Nanobody variants against metallopeptidase ImmA

Target, metallopeptidase ImmA from Clostridia: MRKVIINEVNRLIKTYHTRNPFEIAEMMNIEIVYHNLGNLKGYYFYQSRFRFIVINENISEEMQTVICAHELGHDRFHQHLAKNDPIKEFTLFDVTSKPEREANLFTAELLIPDESIMCLVHGECTYSYIAAQLNVPIEIVDFKSQILKYKGYEINSLNISKGNFLKH

Starting nanobody, numbered sequentially along the chain: QVQLQESGGGLVQPGGSLRLSCAASGFKMSKYAMSWVRQAPGEGREWVSSITNFGYNTYYADSVKGRFTIARDNVKNTLYLLMDSLKSDDTAVYYCARTILQLRIVYSWGQGTQVTVSS

None of these binders has been made or tested, and all structures and binding effects are predictions.

Predicted affinity after the binder mutation G55R is sharply reduced from that of the starting design. G55, in CDR2, makes a backbone hydrogen bond to target E26, and with arginine there the nanobody has no reliable placement. A positive charge might seem suited to this acidic helix, but the position probably lacks room for a long side chain.

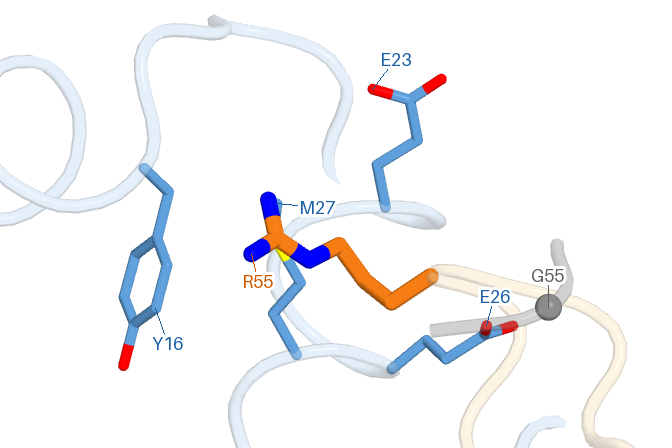
G55R overlaid on the earlier pose, with the old residue gray, the new one orange and target Y16, E23, E26 and M27 blue. These views use one predicted model apiece and draw its polar contacts as dashes; some don't hold up in repeat predictions, and the text doesn't count them.

With T99V in CDR3, computed binding comes out stronger than for the starting design, and this mutant becomes the current lead. Threonine has no steady target contact, and valine only grazes target E31, while binder Y56 gains a hydrogen bond to target E23. Replacing a hydroxyl with a methyl may help indirectly by settling the loop.

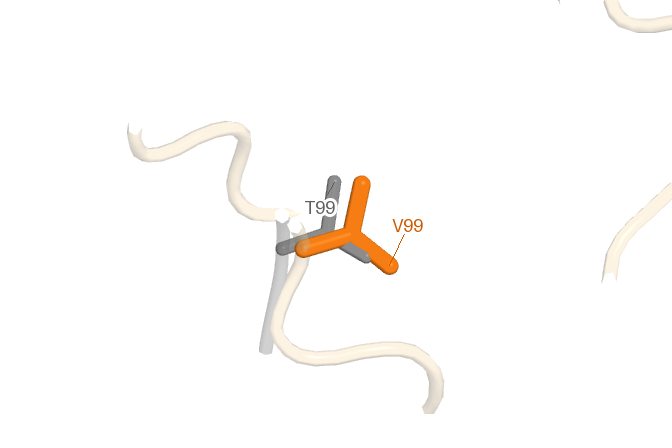
T99V, with no target residue near enough to be drawn.

In the mutant combining N53L and I100P, predicted recognition is far poorer than in the current lead. In CDR2, L53 keeps the backbone bond to target E26 and adds packing against I32. In CDR3, P100 gives up isoleucine's contact with target V33 and only brushes E31. Binder Y32 also comes to rest on target Y34. Proline could be distorting the loop, but neither mutation is tried alone.

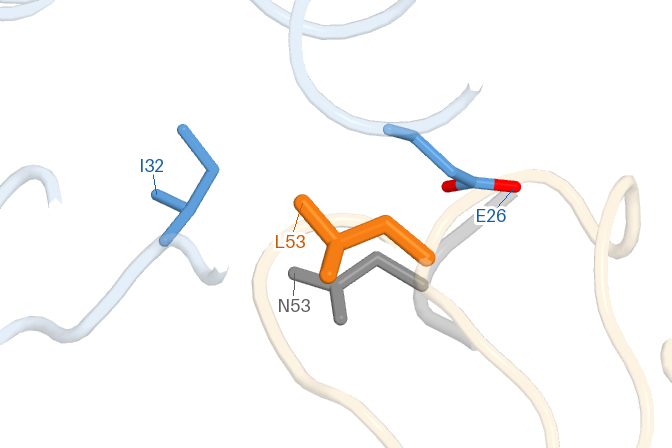
N53L beside target E26 and I32.

If N57T were made, binding would probably be about the same, so the current lead stays. In CDR2, asparagine hydrogen-bonds to target N29 and the backbone of E26, whereas threonine scarcely reaches E26. These bonds appear to contribute little, as can happen when water is an equally good partner.

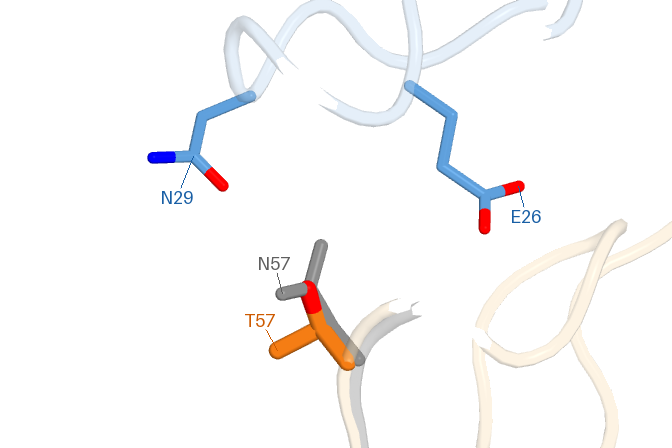
N57T with target E26 and N29.

The Y56V substitution in CDR2 reduces predicted affinity. Valine retains the backbone bond to target E26 and the packing against E26 and M27, but loses tyrosine's hydrogen bond and packing with E23. Binder F54 loses its contact with target E23 too. A short side chain seems to cover too little of this helix.

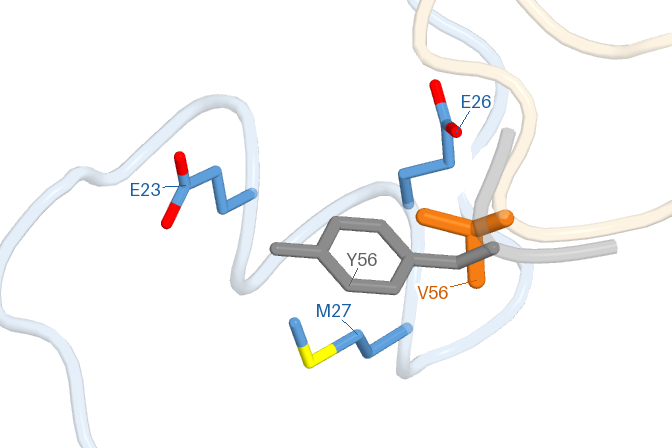
Y56V with target E23, E26 and M27.

The Y56R mutant is predicted to perform far worse than the current lead. Arginine trades tyrosine's hydrogen bond and packing at target E23 for a salt bridge, and keeps the contacts with E26 and M27. Binder N57 loses its bond to the target backbone at E26, while binder Q102 gains one at N29. Charge pairing apparently cannot replace an aromatic ring lying against the helix.

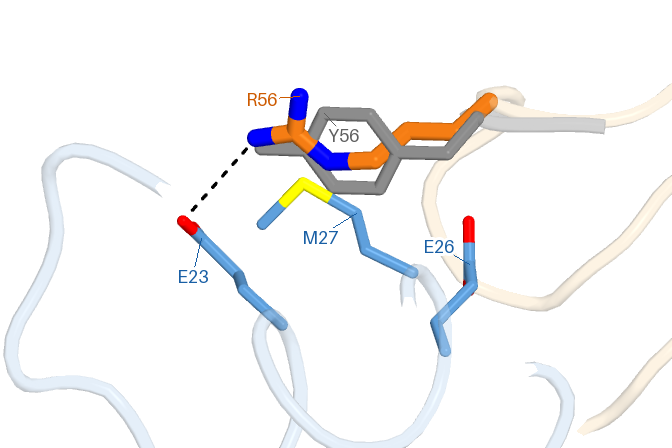
Y56R with target E23, E26 and M27.

Modelled affinity after K28H and Y56R together is greatly reduced. In CDR1, lysine's salt bridge to target E61 gives way to a marginal histidine contact. R56 again pairs with target E23, and binder N57 again loses its bond to target E26. Since Y56R alone does so much harm, the cost of K28H cannot be judged.

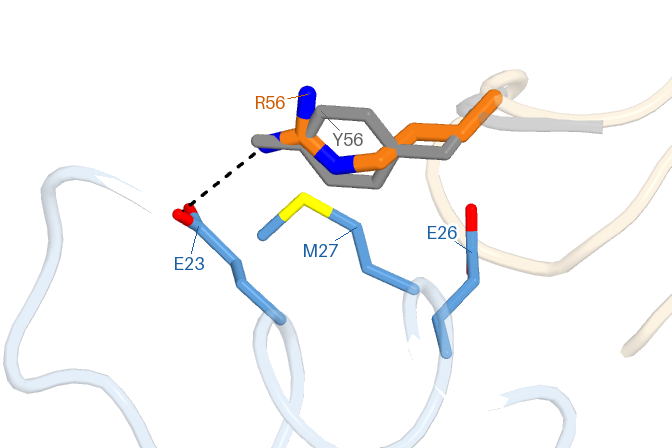
Y56R in the double mutant, near target E23, E26 and M27.

With K31D and G55Y, predicted binding comes out much weaker than for the current lead, and no dependable bound arrangement emerges. In the lead, K31 of CDR1 lies against target Y34 and hydrogen-bonds to Q64, while G55 bonds to target E26. Aspartate may be repelled by nearby target E61, and tyrosine may crowd the glycine site. Either could account for the loss.

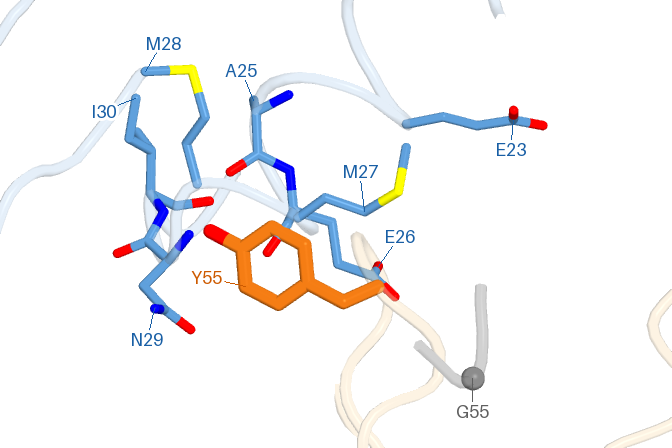
G55Y superimposed on the earlier pose, among target residues including E23, E26, M27 and N29.

In the mutant carrying Y56D and N57S, recognition is expected to be far poorer than in the current lead. The complex is too uncertain to show what survives of the original contacts with target E23, E26, M27 and N29. Aspartate is the likelier cause, since it removes the ring and brings negative charge toward the glutamates, although this pairing does not isolate it.

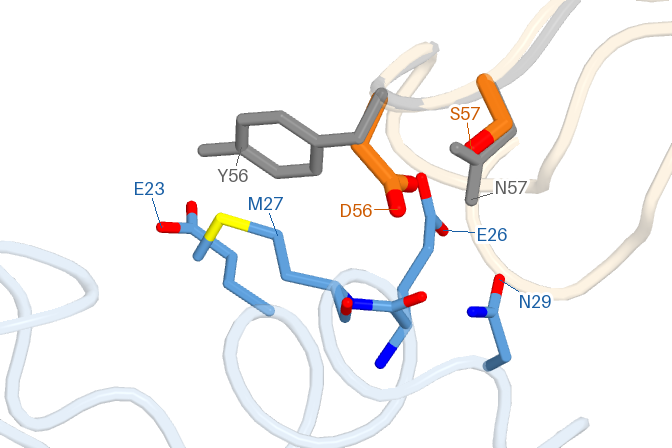
Y56D and N57S overlaid on the earlier pose, with target E23, E26, M27 and N29.

If F54L were made, binding would probably improve, and it joins T99V in the current lead. At this CDR2 position, leucine preserves phenylalanine's packing against target F22, E23 and E26, along with the backbone bond to E26. Binder N53 gains a hydrogen bond to the backbone of target I32, while binder Q102 stops packing against target E31. The smaller hydrophobic side chain may let the loop seat more comfortably.

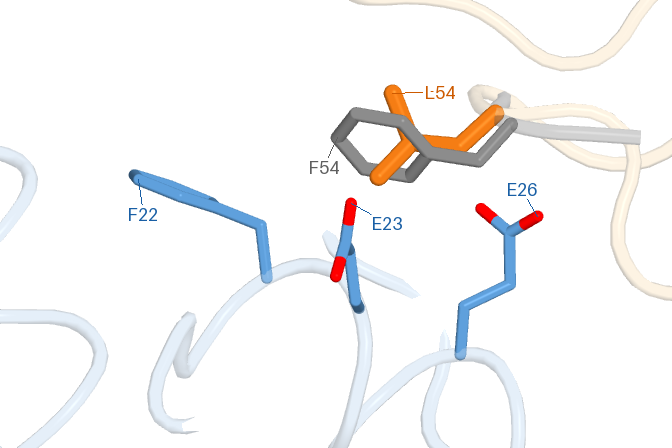
F54L with target F22, E23 and E26.

The paired N57H and Q102R substitutions enhance predicted affinity, and both enter the current lead. N57, which at this stage bonds only to the backbone of target E26, becomes a histidine that keeps this bond, packs against E26 and N29, and hydrogen-bonds to N29. In CDR3, R102 retains glutamine's backbone bond to target E31 and its packing against F50 and F52. Arginine may suit these acidic and aromatic surroundings, but the gain can be assigned only to the pair.

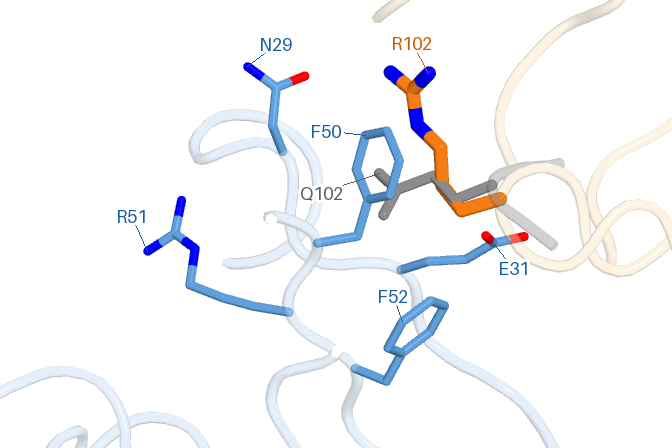
Q102R with target N29, E31, F50, R51 and F52.

The H57F mutant is predicted to perform on par with the current lead, which keeps histidine. Phenylalanine gives up the contacts with target E26 and N29 and leans on M27 instead. As with N57T, hydrogen bonds from this position look dispensable, though here new hydrophobic contact may offset their loss.

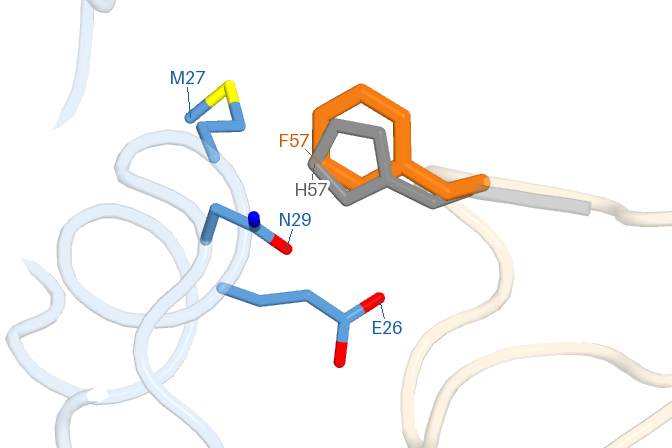
H57F with target E26, M27 and N29.

Computed affinity after L101G in CDR3 is reduced. Leucine and glycine make the same backbone hydrogen bond to target E31, so the contacts do not explain the drop. One possibility is that glycine loosens the loop, making it more costly to order on binding.

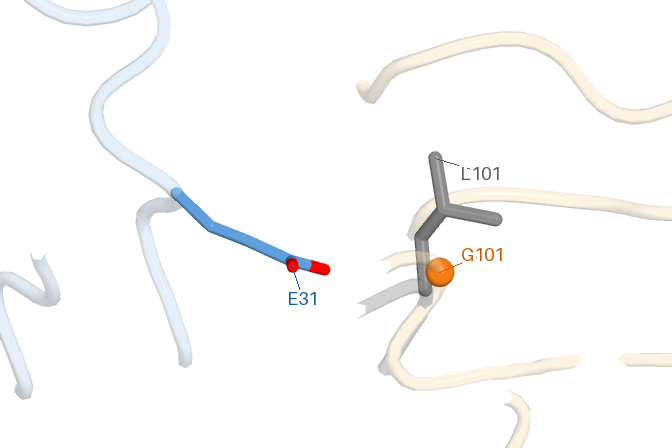
L101G beside target E31.

With Y56D and L101F, modelled binding comes out far weaker than for the current lead, and the nanobody's position becomes uncertain. In the lead, Y56 covers target E23, E26 and M27, and the L101 backbone bonds to target E31. Both mutants containing Y56D fare very poorly, which fits repulsion from the acidic helix, but the effect of L101F remains unknown.

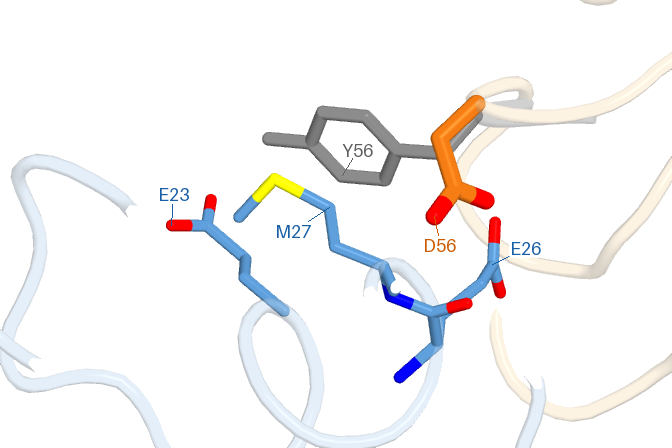
Y56D placed on the earlier pose, with target E23, E26 and M27.

In the mutant with L54K and Y107R, predicted recognition is much poorer than in the current lead, with no well-defined complex. L54 sits against target F22, E23 and E26, whereas Y107 in CDR3 only skims target V33, Y34 and H35. Putting a charge where leucine meets the target's F22 ring is a plausible cause, although Y107R may contribute.

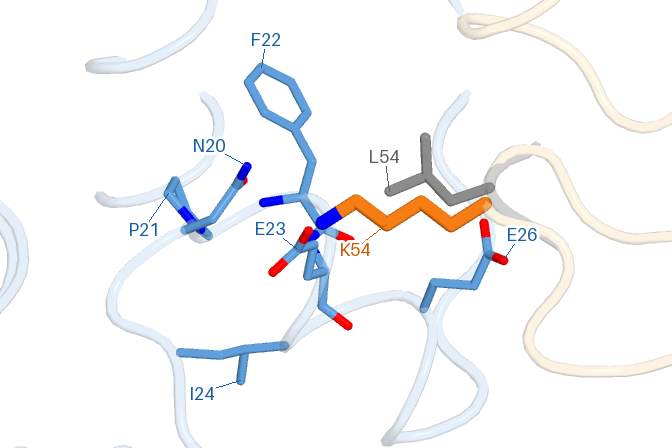
L54K overlaid on the earlier pose, near target residues including F22, E23 and E26.

If G55K were made, binding would probably be severely compromised. Glycine's backbone bonds to target E26, but the lysine mutant finds no convincing way to dock. This echoes G55R and the mutant containing G55Y, and suggests that the loop needs glycine's small size or unusual backbone angles.

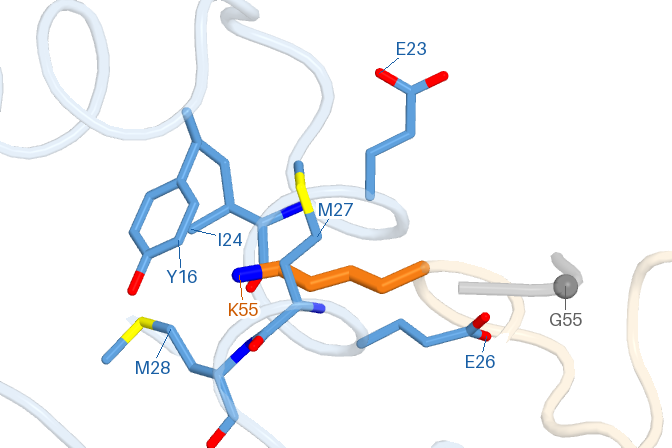
G55K superimposed on the earlier pose, near target residues including Y16, E23, E26 and M27.

Together, the K31D and L54H substitutions greatly reduce predicted affinity and leave no trustworthy placement. They remove a lysine that packs against target Y34, forms a salt bridge with E61 and hydrogen-bonds to Q64, as well as the leucine resting on target F22, E23 and E26. Charge reversal and a more polar ring could each be harmful, and their effects cannot be separated.

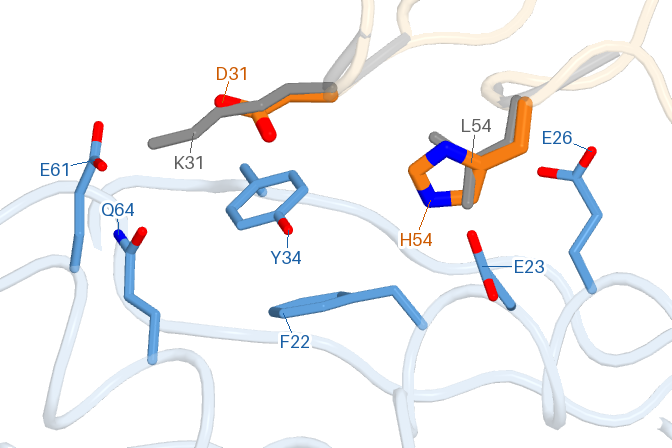
L54H and K31D overlaid on the earlier pose, with target F22, E23, E26, Y34, E61 and Q64.

The best design overall carries F54L, N57H, T99V and Q102R. It is predicted to bind far better than the starting nanobody, with a confidently modelled interface.

Final sequence: QVQLQESGGGLVQPGGSLRLSCAASGFKMSKYAMSWVRQAPGEGREWVSSITNLGYHTYYADSVKGRFTIARDNVKNTLYLLMDSLKSDDTAVYYCARVILRLRIVYSWGQGTQVTVSS

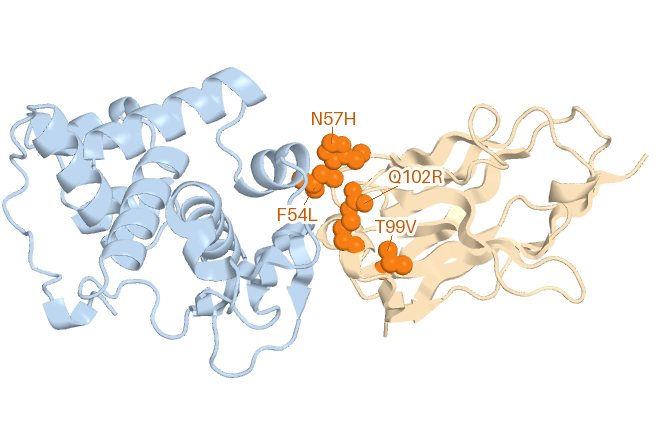
The whole final complex, with the target pale blue, the binder pale orange and side chains that differ from the start as orange spheres.

The predictions favor a binder whose CDR2 fits closely around target E26, with hydrogen bonds from T52 and through the backbone at positions 53 to 56. In that loop they prefer a hydrophobic residue at 54, with leucine ahead of phenylalanine, glycine at 55 and tyrosine at 56. Position 57 is more tolerant. In CDR3 they favor valine over threonine at 99 and leucine over glycine at 101. In the best design, binder I100 lies on target V33, binder R102 on target F50 and F52, and binder L103 on target F52. The CDR1 lysines at 28 and 31 pair with target E61, although neither is varied alone.

The predictions argue most directly against long side chains at binder position 55, arginine or valine at 56, and glycine at 101. Aspartate at 31 or 56, lysine or histidine at 54 and proline at 100 are suspect, but only from double mutants. Although the target helix is acidic, close shape fit in CDR2 appears to matter more than added positive charge.